Designing a nanobody against the PTS system fructose-specific IIB component from Bacillota

Target sequence: MKILAVTSCPAGVAHTFMAAEAIEKAAKNAGVAIKVETQGALGIENRIGPDDIKGAAAVVLTNDIPIRERERFNSLKIFNVSSTAMIKSAPKIIEAIEEKI

Starting nanobody, the binder, numbered sequentially along its chain: QVQLQESGGGLVQPGGSLRLSCAASGSTSSILEMGWYRQVPGKERELVATITTDGRTEFADSARGRFTISRGNAKNTVYLQMNNLKPEDTAVYYCWSSLVSFGSGETWGQGTQVTVSS

The structures and binding effects described here may be plausible, but all are computed predictions rather than measurements.

Problem: A colleague thinks Glu58Asp, in the binder's CDR2, makes it bind more poorly than the starting design. Is that so?

Solution: No, predicted binding is comparable. Aspartate keeps the negative charge on a shorter side chain, but neither design can be placed reliably on the target. The starting design remains the running best.

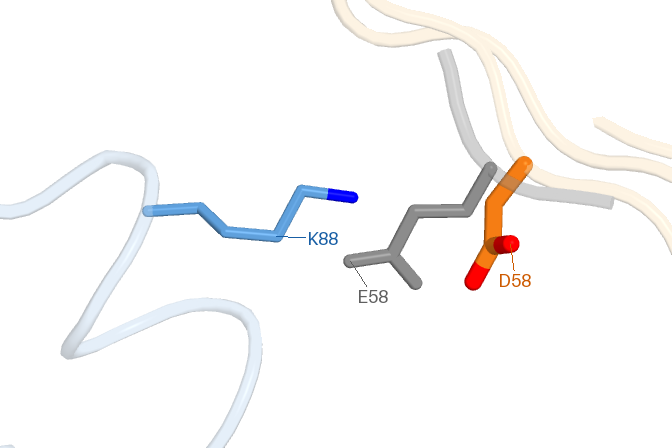
Glu58Asp near target Lys88, with the old side chain in gray, the new one in orange and target residues in blue. Here and below, any dashes link polar atoms that lie close in one sampled model; the text goes by what most predictions agree on, which may be fewer bonds.

Problem: Does Arg56Gln, in CDR2, enhance binding?

Solution: No, predicted binding is essentially unaltered. Glutamine removes a positive charge while remaining polar. The binder's position stays uncertain, and the substitution is not kept.

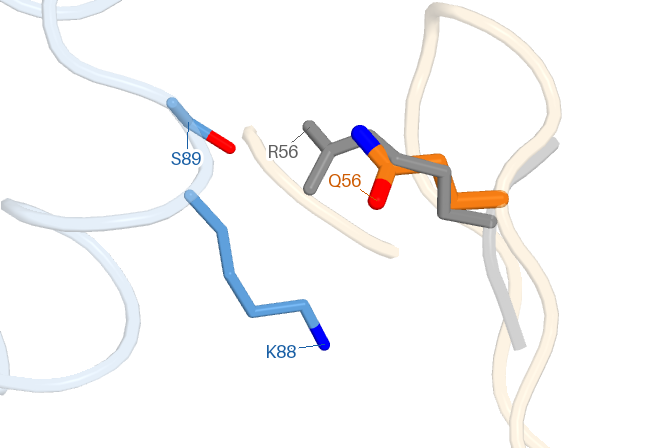
Arg56Gln with target Lys88 and Ser89.

Problem: Would Ser98Ile, in CDR3, disrupt binding?

Solution: Yes, predicted binding suffers. A small hydroxyl-bearing side chain becomes branched and hydrophobic, but there are no dependable contacts to explain the loss. Ser98 stays.

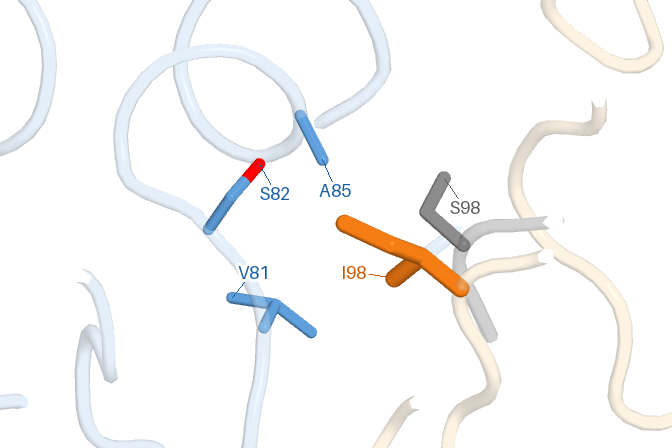
Ser98Ile with target Val81, Ser82 and Ala85.

Problem: Do Ser101Pro and Gly103Arg together, both in CDR3, strengthen the binder's hold?

Solution: No, the modelled hold gets weaker, and the pair is dropped. Both substitutions restrict the loop's backbone, but without a trustworthy structure this round cannot apportion the loss.

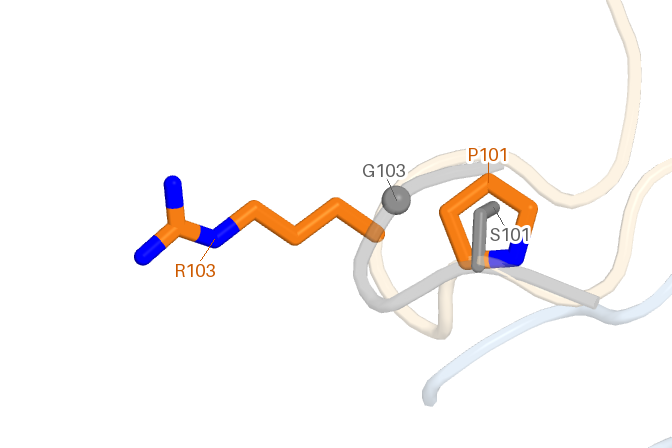
Ser101Pro and Gly103Arg, with the old binder laid onto the new pose and no target residue close enough to draw.

Problem: Give a verdict on Val100Asp, in CDR3: tighter, looser or the same?

Solution: Looser, by prediction. Placement is still unresolved, though a charge would be costly if this valine normally lies against a hydrophobic surface. Val100 stays.

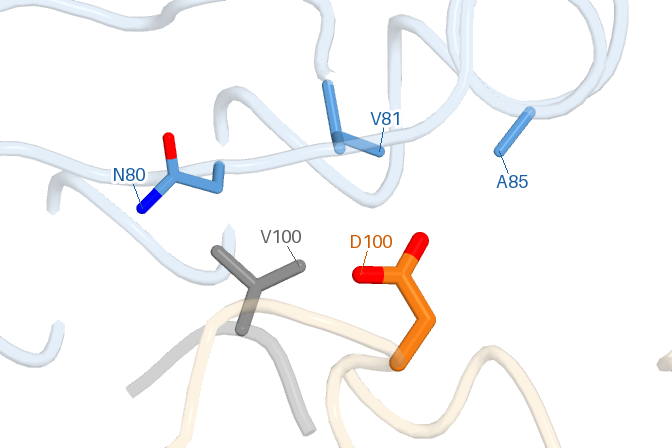
Val100Asp with target Asn80, Val81 and Ala85, the old binder laid onto the new pose.

Problem: Is my colleague right that Ser29Asn in CDR1, combined with Phe102Ile in CDR3, binds more poorly than the running best?

Solution: No, computed binding is comparable. One position stays polar and the other hydrophobic, and the binder still has no well-defined seat. Neither substitution is carried forward.

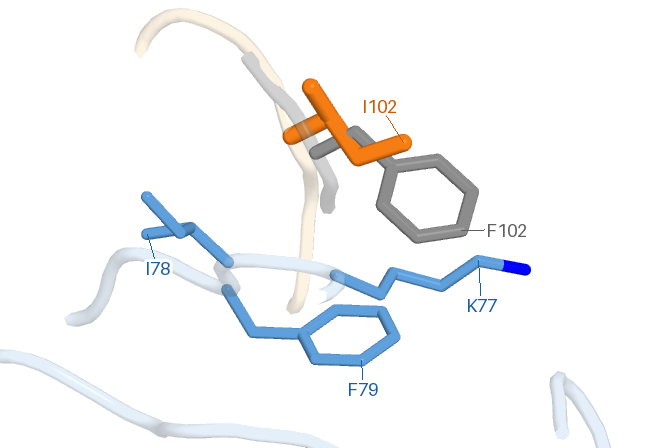
Phe102Ile with target Lys77, Ile78 and Phe79.

Problem: Does Glu33Lys, in CDR1, enhance binding?

Solution: No, it reduces predicted binding. Reversing the charge could turn attraction to a target lysine into repulsion, though the structures are too uncertain to show this. Glu33 stays.

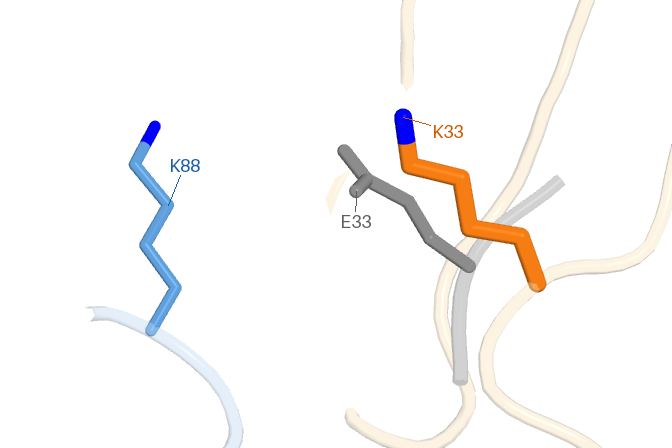
Glu33Lys with target Lys88.

Problem: Would Gly103Arg on its own disrupt binding?

Solution: No, it enhances predicted binding and gives the new running best. The binder now takes up a credible position, with the backbone of Arg103 hydrogen bonding to Asn80 on a target strand. Replacing flexible glycine may steady the loop there. This also implicates Ser101Pro in the earlier loss when the two came together.

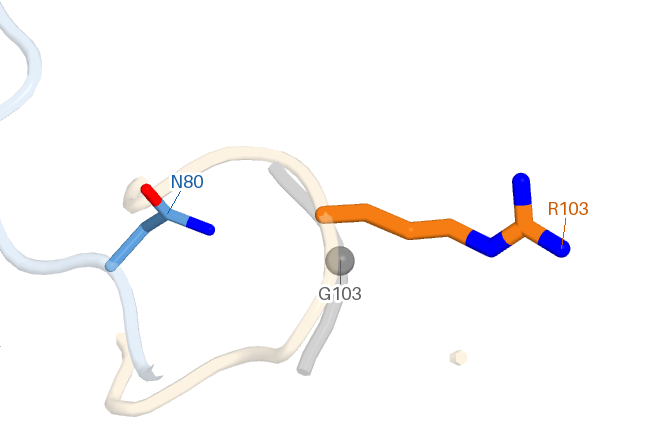
Gly103Arg with target Asn80.

Problem: Do Leu32Phe in CDR1 and Ser101Gly in CDR3 together strengthen the hold?

Solution: No, predicted binding gets far weaker, and both are discarded. In the running best, Leu32 nestles against Ser89, Lys92 and Ile93 on a target helix, while the backbone of Ser101 hydrogen bonds with target Asn80, including its main chain. The variant can no longer be placed reliably. Phenylalanine may crowd the helix, or glycine may loosen the strand pairing; their effects cannot be separated.

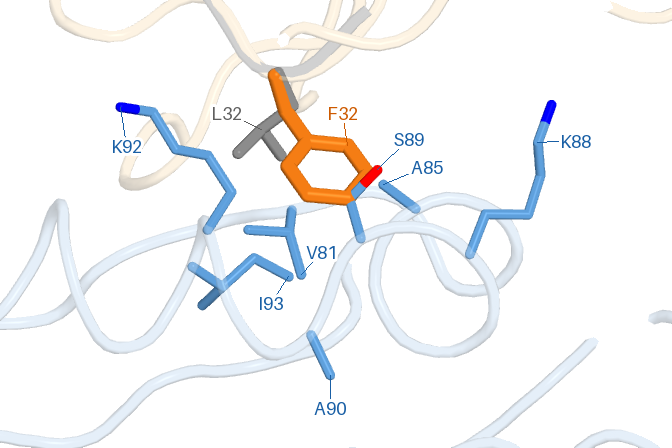
Leu32Phe with nearby target residues including Ser89, Lys92 and Ile93, the variant laid onto the earlier design's pose.

Problem: What is the verdict on Gly105Pro, in CDR3: tighter, looser or the same?

Solution: Much tighter in the model, so it joins the running best. Gly105 only grazes target Asn63, Asn80, Val81 and Ser82, whereas proline rests against Asn63 and Val81. Its ring probably both fills space and stiffens the loop.

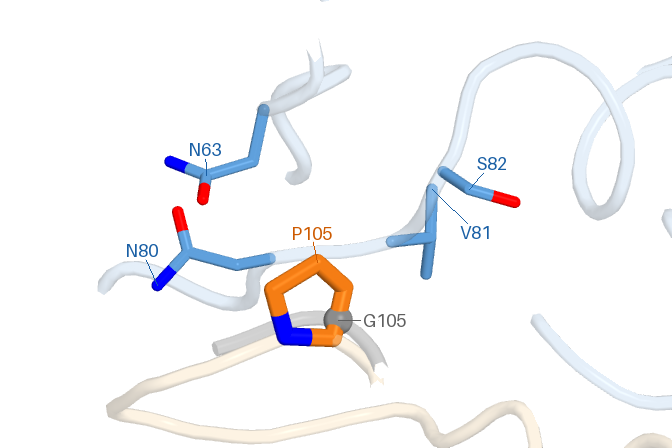
Gly105Pro with target Asn63, Asn80, Val81 and Ser82.

Problem: My colleague expects Leu99Ile with Phe102Pro, both in CDR3, to bind more poorly than the running best. Do you agree?

Solution: No, the pair is predicted to bind more strongly, and both are kept. Ile99, like leucine, only brushes target Asn80 and Val81. Pro102 gives up phenylalanine's contact with target Phe79 but retains the backbone hydrogen bond to Asn80. Elsewhere, binder Ser29 gains a hydrogen bond to target Glu99, and binder Ser101 loses a bond to Asn80 while keeping its main-chain pairing. A better-shaped loop may be responsible, but neither substitution can be credited alone.

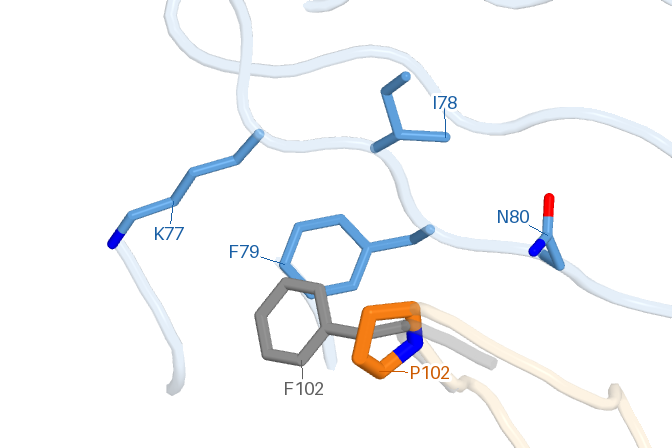
Phe102Pro with target Lys77, Ile78, Phe79 and Asn80.

Problem: Does Pro105Gly enhance binding in this background?

Solution: No, it greatly reduces predicted binding, so Pro105 stays. Close contact with target Asn63 and Val81 fades to a glancing touch. Binder Ser101 recovers its bond to Asn80, but Ser29 loses its bond to target Glu99. The reversal supports the inference that proline's ring and rigidity matter here.

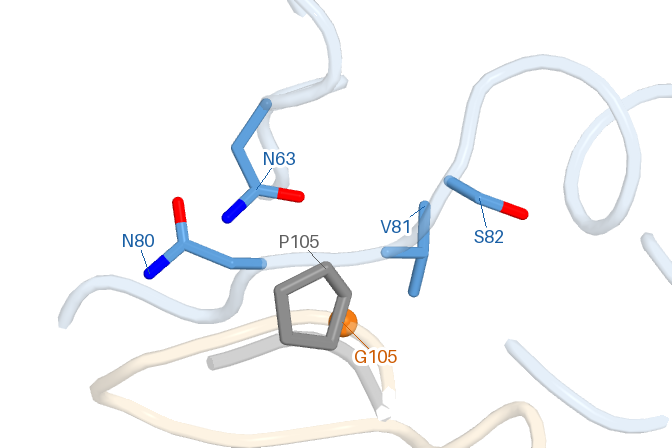
Pro105Gly with target Asn63, Asn80, Val81 and Ser82.

Problem: Would Ser29Lys in CDR1, together with Arg56Trp in CDR2, disrupt binding?

Solution: Yes, modelled binding is weakened, and neither is kept. Lys29 replaces serine's hydrogen bond to target Glu99 with a salt bridge and side-chain packing. Trp56, however, loses arginine's hydrogen bond to the backbone of target Lys88 and finds no lasting contact. That loss may outweigh the salt bridge, though neither substitution is tested alone.

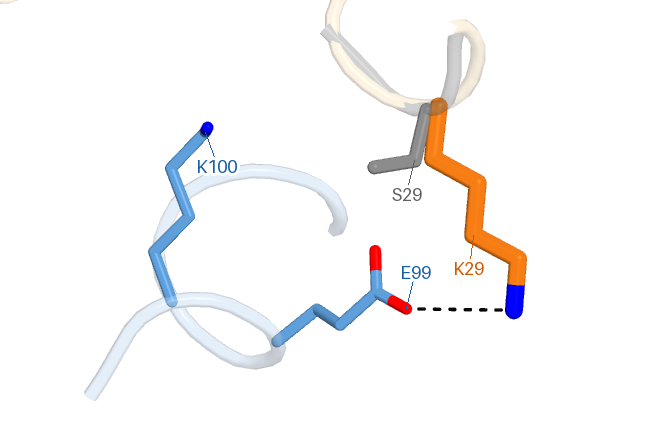
Ser29Lys with target Glu99 and Lys100.

Problem: Do Ser30Lys in CDR1 and Thr53Ile in CDR2 together strengthen the hold?

Solution: No, the computed hold gets far weaker, and the pair is dropped. Ser30 hydrogen bonds to target Lys100. Lys30 instead bonds to the backbone of target Ala96 and lies against Lys100, bringing positive charges together. Ile53 presses on target Lys92, which threonine scarcely reaches. Repulsion is a plausible cause, but the bulk at binder position 53 may also contribute.

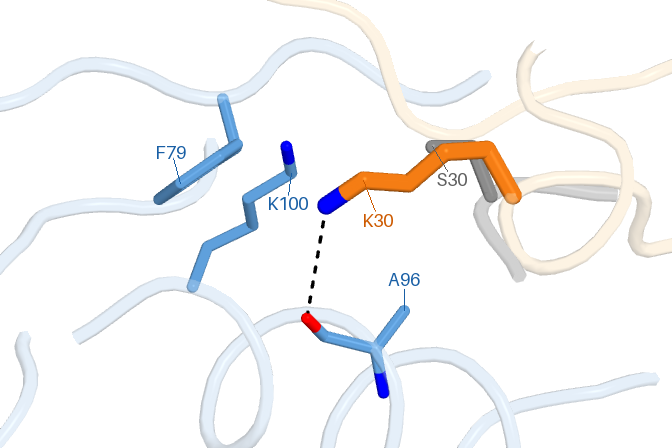
Ser30Lys with target Phe79, Ala96 and Lys100.

Problem: Give a verdict on Arg103Met: tighter, looser or the same?

Solution: About the same, as predicted, so Arg103 stays. Methionine preserves the backbone hydrogen bond to target Asn80. This suggests that the benefit over glycine comes from backbone shape and needs no positive charge.

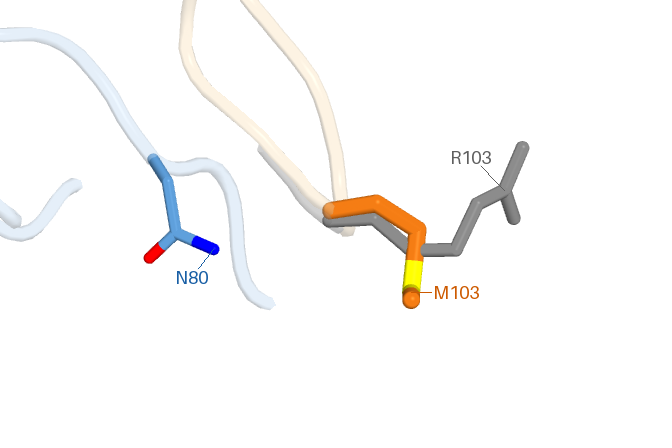
Arg103Met with target Asn80.

Problem: Does Ile99His bind more poorly than the running best, as my colleague believes?

Solution: Yes, the prediction agrees with your colleague, and Ile99 stays. Both side chains merely skim target Asn80 and Val81. Binder Pro105 gains contact with Asn80, but Ser29 and Ser30 lose their hydrogen bonds to target Glu99 and Lys100. Histidine may shift how the binder sits, with consequences for CDR1.

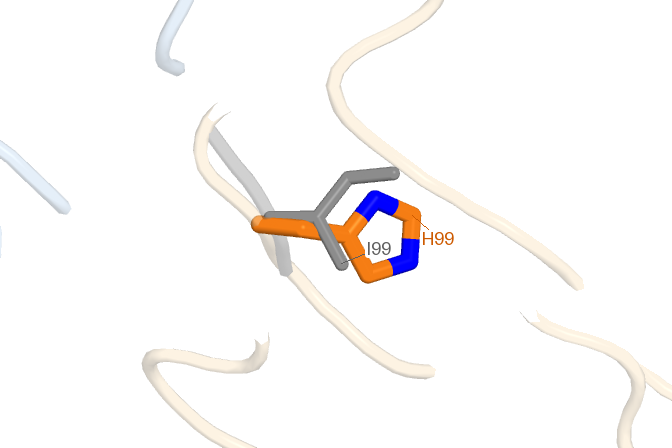
Ile99His, with no target residue close enough to draw.

The best design overall carries Leu99Ile, Phe102Pro, Gly103Arg and Gly105Pro, all in CDR3. It is predicted to bind far better than the start, with a confidently modelled interface.

Final sequence: QVQLQESGGGLVQPGGSLRLSCAASGSTSSILEMGWYRQVPGKERELVATITTDGRTEFADSARGRFTISRGNAKNTVYLQMNNLKPEDTAVYYCWSSIVSPRSPETWGQGTQVTVSS

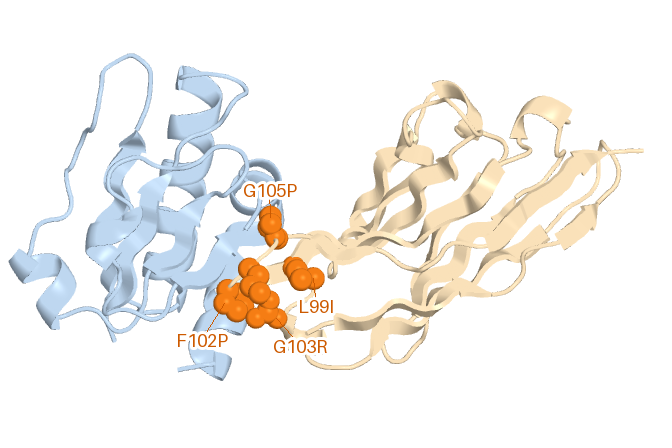
The whole final complex, with the target in pale blue, the binder in pale orange and side chains that differ from the start as orange spheres.

Against this target, the predictions favor a firm CDR3 whose backbone at binder positions 101 to 103 hydrogen bonds with target Asn80. Serine suits 101, proline is accommodated at 102, and arginine or methionine serves at 103. The clearest side-chain preference is for binder Pro105, against target Asn63 and Val81. Glycine is disfavored at 103 and 105, and proline at 101.

The favored design also covers the hydrophobic surface between strand and helix with aliphatic side chains. Binder Val100 lies against target Phe79, Val81, Ile93 and Ala96, and binder Leu32 against Val81, Ser89, Lys92 and Ile93. The predictions favor keeping binder position 98 small and 99 aliphatic, and avoiding aspartate at 100.

Around this core, the models favor complementary polar groups. Binder Glu33 and Glu58 form salt bridges with target Lys88, whose backbone accepts a hydrogen bond from binder Arg56. Binder Ser29 and Ser30 hydrogen bond to target Glu99 and Lys100. Lysine is best avoided at binder position 33 and probably at 30, both of which face target lysines. Large aromatics at 32 and 56 are suspect too, although each is tested only as part of a pair.